# Mutations in a minibinder against Nudix-type motif 5

The target was Nudix (nucleoside diphosphate linked moiety X)-type motif 5.

Target sequence: NSAADGVGIIALLKRTLHKDCVVLVKQFRPPMGCHTLEFPAGLIDDNESAETAALRELKEETGYKGEVVGVTPVTCLDPGLSNCTTNIVMVNINGDDIENINPTQQLGKISDMNNAAVMYQSIIVLSLCL

Starting binder sequence: PDSDEDKYARAYRILMFLQELVRRGRRGELTEAQSKALYEAELYAESGELPMSFEEFMDIINN

Co-folded model of the target and the binder:
């Protein structure tokens, strides 16, 4: 059996006169019944590279435009799901770029999943200084 | 002297640690300070304001 490929994004937000921060998201996960703090993440679309998927998912979930600096494979981060595969994509965000001053999430595409997911589209962007 | 490679590694470990605290919280295994620190992080996320520095946050949840 093949497993669905996914990406997790570790994005450093770099701004003049600020310490570098990592961008996280807080979102409701219906199977768990609670909100979780996570890296921005998603599945790789058909015929899409891990790098492209990471930048797309970052933009959709946070509104930030980033640049990839590296990719590492990760076999599985959840012991109960040992056959999962997630690529970790390292991204830099130029927080001084005009496109990144007032980032706007693009969450409307989530409505194609199911109606319960639409009710919980809220994804809260958090920056933790390093 | 912090390189970006070091920052990516630190961010990964920080999130793994936060996720372990969430799991411990579900099992009733957090200290009061750790529970308060997670609650405060959630409040910052909901308000849309920048959180406290992560070093300050980690000091609370490790002590």
């Amino acid at each position: 059996n093949s497993a669905a490929d996914g990406v997790g994004i570790i994005a450093l937000l770099k701004r003049t006169l600020h310490k570098d921060c990592v961008v996280l998201v807080k979102q409701f996960r219906p199977p768990m019944g609670c909100h979780t703090l996570e890296f921005p993440a998603g599945l790789i679309d058909d015929n899409e590279s891990a790098e492209t998927a990471a930048l797309r998912e970052l933009k959709e979930e946070t509104g930030y435009k980033g640049e990839v600096v590296g990719v590492t494979p990760v076999t599985c981060l959840d012991p109960g799901l040992s056959n999962c595969t997630t690529n970790i994509v390292m991204v830099n965000i130029n927080g001084d770029d005009i496109e990144n001053i007032n980032p706007t999430q693009q969450l409307g595409k989530i409505s194609d999943m199911n109606n319960a997911a639409v009710m919980y589209q809220s994804i809260i962007v958090l920056s933790l200084c390093l | 002297p912090d390189s970006d490679e070091d920052k990516y590694a630190r961010a990964y470990r920080i999130l793994m640690f936060l996720q372990e605290l969430v799991r411990r919280g579900r099992r009733g295994e957090l200290t009061e300070a750790q529970s308060k620190a997670l609650y405060e992080a959630e409040l910052y996320a909901e308000s849309g304001e920048l959180p406290m520095s992560f070093e300050e946050f980690m000091d609370i949840i490790n002590n």

Nothing here was measured; every structure and every outcome is a computed prediction.

1. Tyr8Val/Glu46Met/Leu50Glu made the binder worse in predicted binding. In the starting design, Tyr8 on helix 1 lay against target Ile10, Leu12, Val69, Met90 and Val91 and hydrogen-bonded to the Val91 backbone and Asn92, while Glu46 on helix 2 paired with target Lys26. The variant had no reliable pose, but a smaller side chain at 8 and a lost salt bridge were both plausible costs.

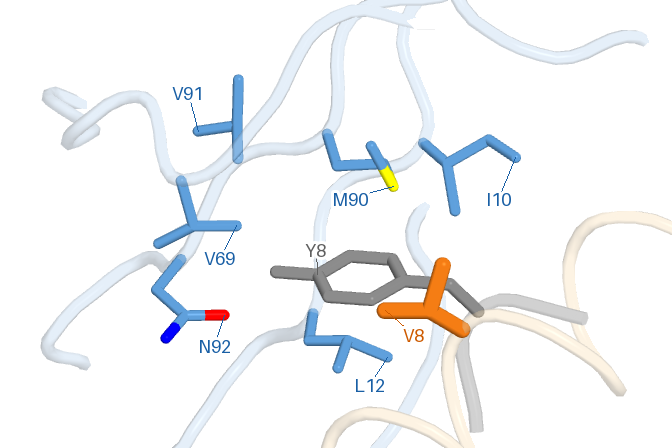
Tyr8Val beside target Ile10, Leu12, Met90 and Asn92, with the old side chain gray, the new one orange and target residues blue. Throughout, dashed lines are the polar contacts of just the one model drawn; the description keeps to bonds found in a majority of the models.

2. The predicted change in binding for Glu42Arg/Ser47Ala was a decrease. On helix 2, Glu42 had rested against target Lys26, whereas Ser47 had no persistent partner. The variant could not be placed with confidence, so repulsion between the arginine and that lysine remained an inference.

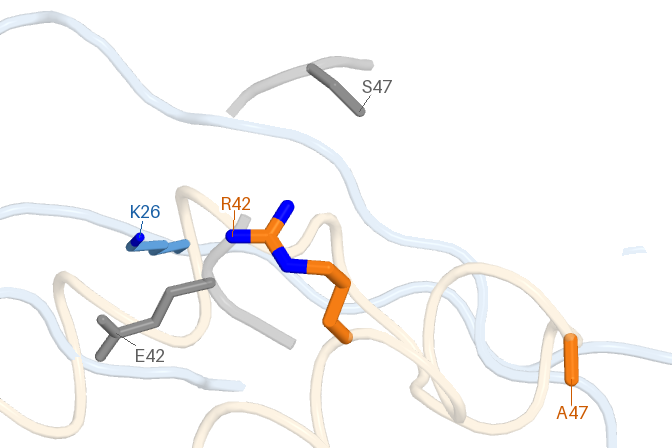
Glu42Arg/Ser47Ala laid onto the parent's pose, with target Lys26.

3. Computationally, the binder carrying Leu15Asp/Ala45Val bound comparably to the parent, which was retained. Leu15 on helix 1 had touched target Leu24, Leu37, Glu38 and Phe39; aspartate kept only Phe39, while Val45 on helix 2 reached target Ile124. The binder shifted, bringing its Ile14 and Leu18 onto target Phe39 and its Val22 onto target Thr36, which may have offset the lost packing.

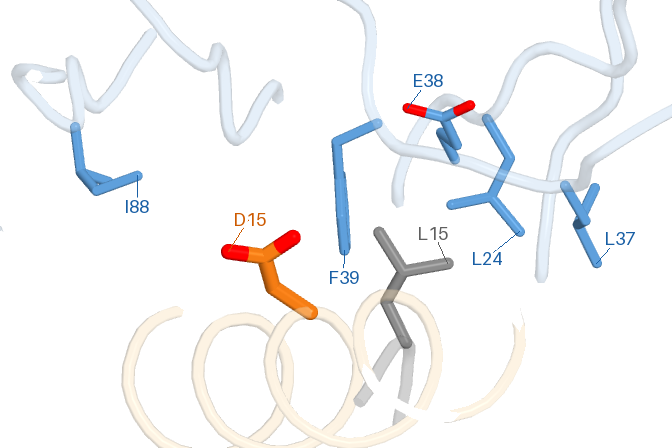
Leu15Asp with target Leu24, Leu37, Glu38 and Phe39.

4. Following Tyr8Glu/Tyr12Glu, the target was expected to be bound less well than by the parent. Both helix 1 rings had covered nonpolar surface, Tyr12 lying on target Ile10 and Leu77. No dependable pose emerged, and carboxylates would presumably be costly to bury on such a patch.

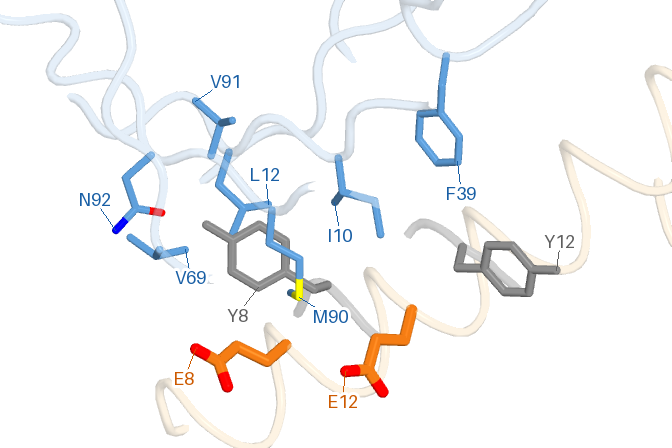
Tyr8Glu/Tyr12Glu with target Ile10, Leu12, Phe39 and Met90.

5. Glu42Arg/Leu43Met undermined the modelled interaction. Binder Leu43 had made no stable contact, and the variant's placement was uncertain. Suspicion again fell on a positive charge beside target Lys26, although the arginine was not tested alone.

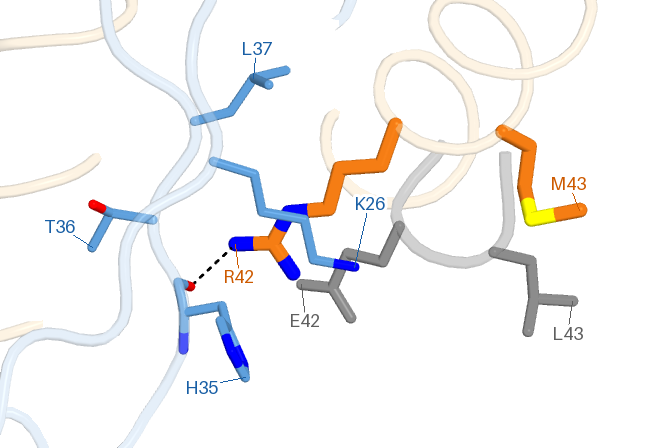
Glu42Arg/Leu43Met with target Lys26, His35, Thr36 and Leu37.

6. Tyr8Phe/Leu18Ala made the design a poorer binder in the prediction. Phenylalanine kept the ring but lacked the hydroxyl for hydrogen bonding to target Val91 and Asn92. Binder Leu18 had only grazed target Leu37 and Leu128, though it might have supported the binder's own fold. With no trustworthy pose, either mutation could have been responsible.

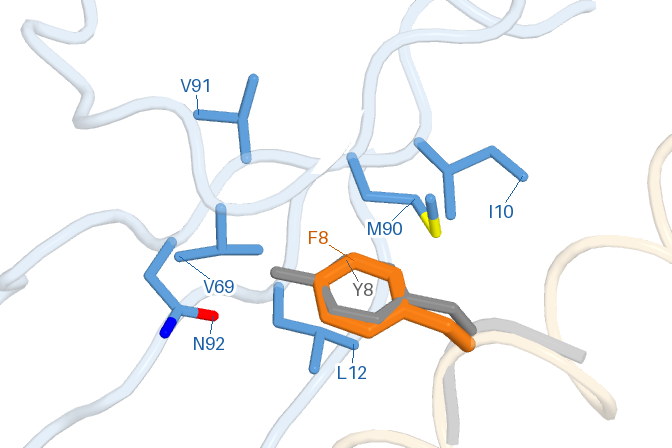
Tyr8Phe with target Ile10, Leu12, Val91 and Asn92.

7. For Tyr8Trp/Ala11Arg/Phe54Val, the computed change in binding was a large decrease. Ala11 on helix 1 had sat against target Val22, and Phe54 on helix 3 had just brushed target Cys129. The model settled on no convincing pose; a larger ring at 8 and a long, charged side chain at 11 may have crowded helix 1 off the surface.

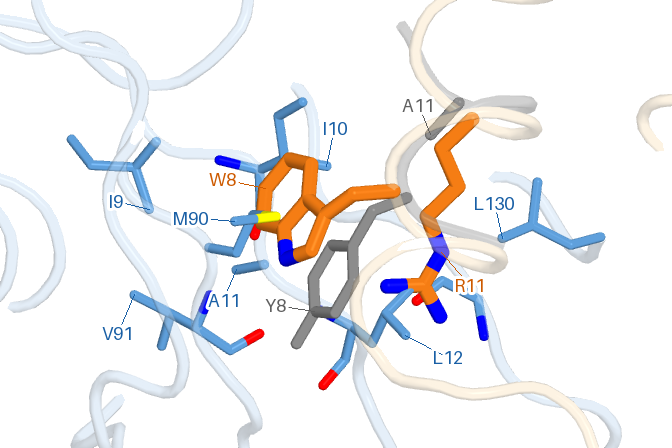
Tyr8Trp/Ala11Arg laid onto the parent's pose, with target Ile10, Leu12, Cys21, Met90 and Leu130.

8. In the calculation, the binder carrying Tyr12Leu/Ala33Glu/Glu42Arg bound less favorably than the parent. It gave up the ring that had met target Ile10 and Leu77, and once more replaced the acid next to target Lys26 with a base. Binder Ala33 had no regular partner, and the pose was too uncertain to apportion the loss.

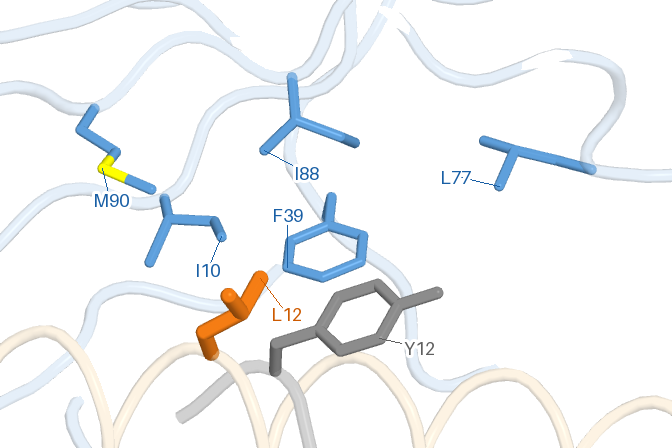
Tyr12Leu with target Ile10, Phe39 and Leu77.

9. Following Ala41Glu/Ser47Val, the target was predicted to be bound far better, and this variant became the parent. Neither helix 2 position held a steady target contact before or after. The pose shifted, however, so that binder Tyr12 met target Phe39 and binder Ile60 gained a backbone hydrogen bond to target Lys26. The effect was probably indirect, since contacts at the mutated sites did not explain it.

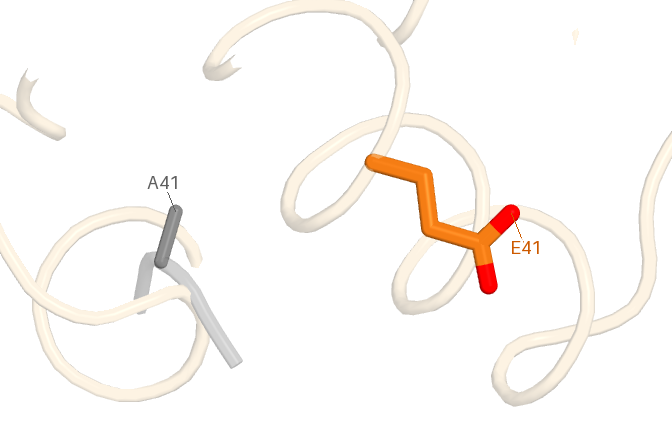
Ala41Glu, with the old binder laid onto the new pose and no target residue near enough to draw.

10. With Tyr8Lys/Arg10Asn/Arg26Phe, the predicted interaction was weakened relative to the new parent. Lys8 still lay along target Ile10, Leu12 and Met90 and hydrogen-bonded to Asn92, but lost Val69 and Val91. Binder positions 10 and 11 both let go of target Leu130, and position 26 traded target Cys34 for Met32. Thinner packing along helix 1 may have contributed, as may a charge on the nonpolar patch.

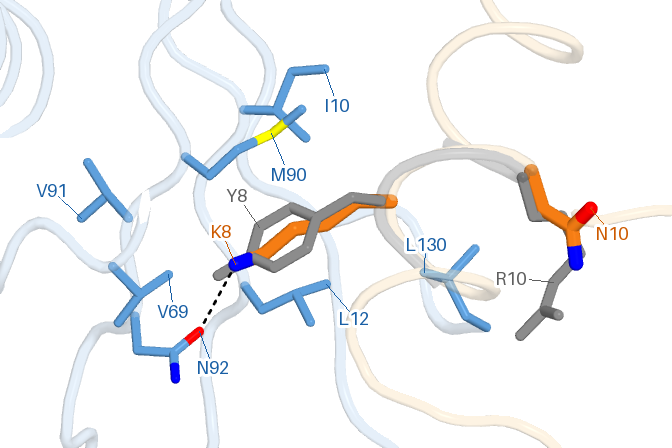
Tyr8Lys/Arg10Asn with target Ile10, Leu12, Met90, Asn92 and Leu130.

11. Tyr8Leu/Leu15Val left predicted binding about the same, and the parent stayed. Leu8 retained target Ile10, Leu12 and Met90 without the tyrosine's hydrogen bonds, Val15 retained target Leu24 and Phe39, and binder Ile61 gained packing against target His35. In this background, smaller nonpolar side chains apparently sufficed at both sites.

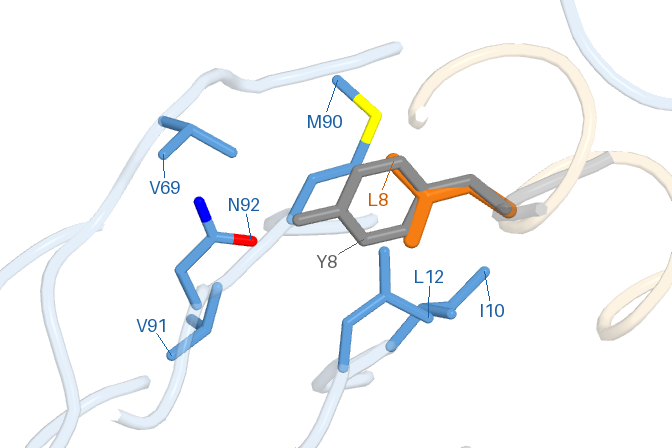
Tyr8Leu with target Ile10, Leu12, Met90 and Asn92.

12. The computed change in binding for Leu15Met/Glu20Asp/Ile61Tyr was an increase, and all three mutations were carried forward. Met15 kept the leucine's partners, and position 20 still had none. On helix 3, Ile61 had made a backbone-to-backbone hydrogen bond with target His35; Tyr61 instead leaned on target Thr36 and hydrogen-bonded to the Leu37 backbone. Binder Ile60 gained target His35 and Thr36, Val47 replaced Arg10 and Ala11 against target Leu130, and binder Tyr12 left target Phe39. A better seated helix 3 seemed the likeliest explanation, though no mutation was isolated.

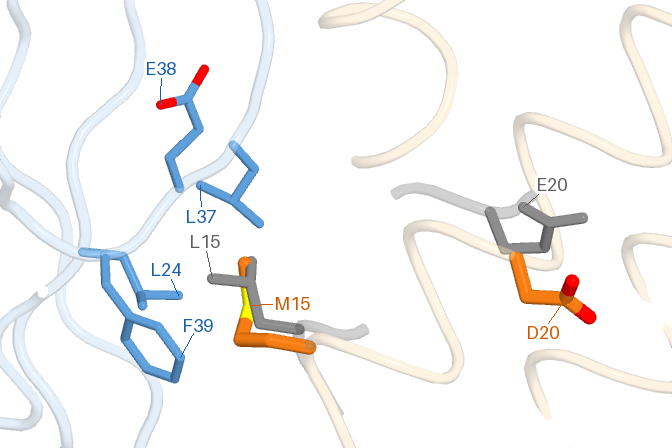
Leu15Met/Glu20Asp with target Leu24, Leu37, Glu38 and Phe39.

13. Computationally, the Met52Ile/Tyr61Ile variant bound unfavorably compared with this parent. Ile52, in a binder loop, picked up target Leu128, but Ile61 returned to target His35, giving up Thr36 and the hydrogen bond to Leu37. Binder Ile60 also lost its packing on target His35 and Thr36, suggesting that the tyrosine had helped to position its neighbor.

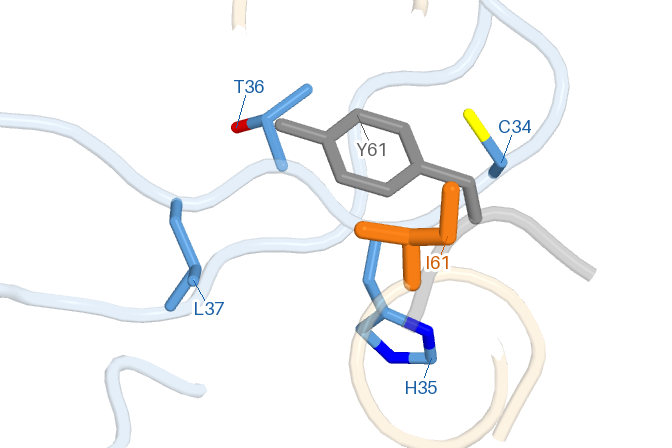
Tyr61Ile with target Cys34, His35, Thr36 and Leu37.

14. Following Val47Arg/Phe57His, the target was expected to be bound far worse than by the parent. Val47 had touched target Leu130 and Phe57 on helix 3 had touched target Leu37; neither of the more polar replacements found a lasting partner. The pose moved, binder Ile60 left target His35 and Thr36, and binder Asn63 lost its backbone hydrogen bond to His35. Removing both hydrophobic supports may have unseated this end of the binder.

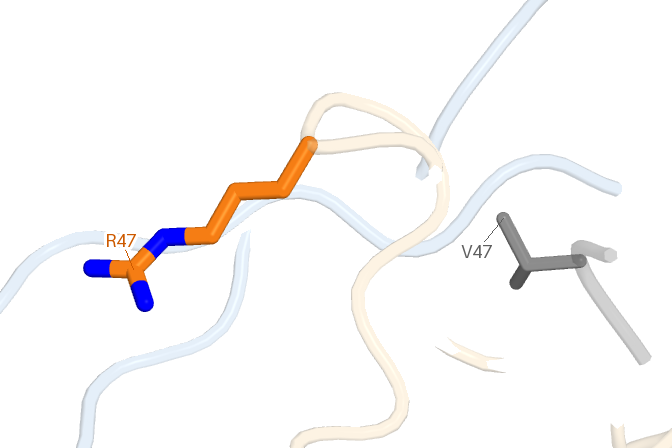
Val47Arg, with the old binder laid onto the new pose and no target residue within drawing range.

15. Asp59Glu/Tyr61Ile undermined the predicted interaction. Neither acid at binder position 59 engaged the target steadily, while Ile61 only skimmed target His35 and Leu37, and binder Ile60 came away from His35, Thr36 and Leu37. Binder Gln19 regained a hydrogen bond to the target Leu37 backbone, evidently without compensating. A repeat loss with a different companion mutation strengthened the case for Tyr61.

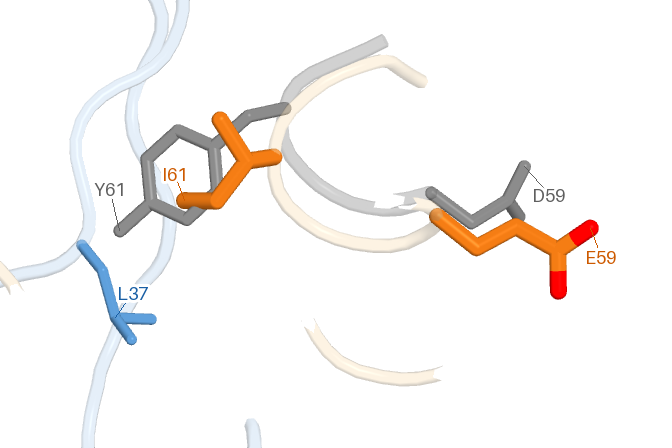
Asp59Glu/Tyr61Ile near target Leu37, with the old binder laid onto the new pose.

16. Met15Leu/Met52Ile/Tyr61Ile made the design bind worse in the model. Leu15 reached the same target residues as methionine, and Ile52 again met target Leu128. Ile61 made only its backbone hydrogen bond to target His35, and binder Ile60 again lost His35 and Thr36, so the contacts pointed to helix 3 more than to position 15.

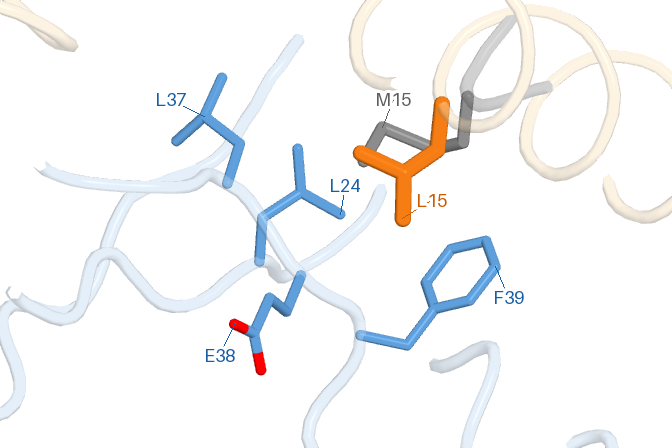
Met15Leu with target Leu24, Leu37, Glu38 and Phe39.

17. For Arg26Tyr/Phe57Val, predicted binding decreased. Arg26 on helix 1 had hydrogen-bonded to the backbone of target Met32, whereas tyrosine merely rested on that residue. Val57, presumably too short, lost target Leu37, and binder Val47 and Ile60 also shed packing. Either the missing hydrogen bond or the missing ring at 57 could have mattered.

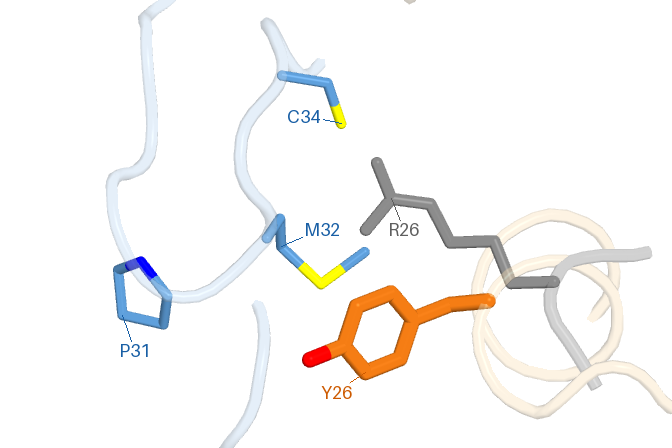
Arg26Tyr with target Pro31, Met32 and Cys34.

18. As computed, the binder carrying Arg26Ala/Ile60Thr bound less favorably than the parent. Ala26 no longer reached target Met32. Ile60 had nestled among target Lys26, His35, Thr36 and Leu37, but the smaller, polar threonine touched only target Leu126, and binder Asn63 lost its hydrogen bond to target His35. Both mutations removed contacts, so their effects could not be separated.

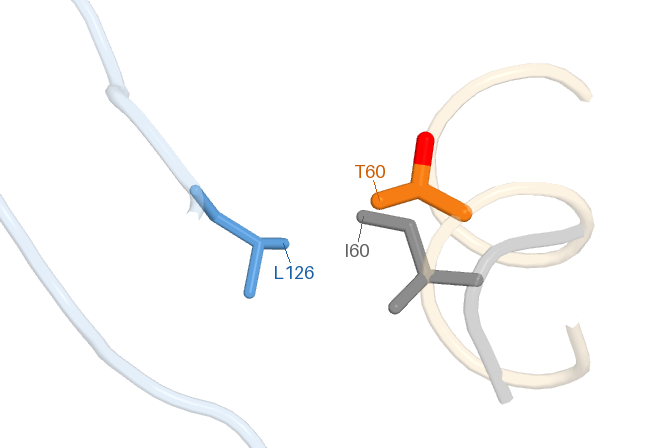
Ile60Thr near target Leu126, with the old binder laid onto the new pose.

The best design was variant 12, which carried Leu15Met/Glu20Asp/Ala41Glu/Ser47Val/Ile61Tyr relative to the start. It was predicted to bind far better than the starting design, with a confidently modelled interface.

Final binder sequence: PDSDEDKYARAYRIMMFLQDLVRRGRRGELTEAQSKALYEEELYAEVGELPMSFEEFMDIYNN

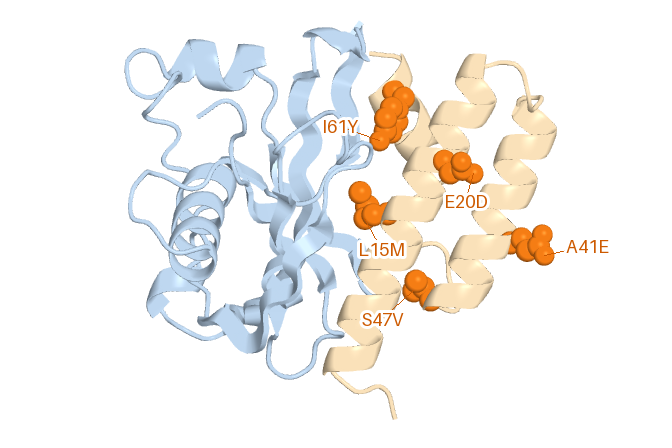
The final complex, with the target pale blue, the binder pale orange and side chains that differ from the start as orange spheres.

The predictions favored a binder whose helix 1 covers the target's nonpolar surface, with Tyr8 on target Ile10, Leu12 and Met90, a small Ala11 on target Val22, Tyr12 on target Ile10, and methionine or leucine at 15 against target Leu24, Leu37 and Phe39. Leucine at 8 was tolerated in one variant, so the tyrosine's hydrogen bonds were not always needed. Position 15 also accepted valine, and even aspartate in a shifted pose, each alongside another mutation. Binder Asp4, Lys7 and Glu49 formed salt bridges with target Lys14, Asp20 and Lys19, respectively, but were never varied.

Along target residues 32 to 37, the predictions favored hydrophobic packing combined with hydrogen bonds to the backbone, supplied by binder Arg26, Phe57, Ile60 and Tyr61. They also favored Glu41 together with Val47, a pair that seemed at first to act through the pose, with the valine later reaching target Leu130. The changes to avoid, all judged in combination with others, were charged residues, valine, phenylalanine or tryptophan at binder position 8, arginine at 11, 42 or 47, loss of Arg26, smaller or more polar side chains at 57 and 60, and a return to isoleucine at 61.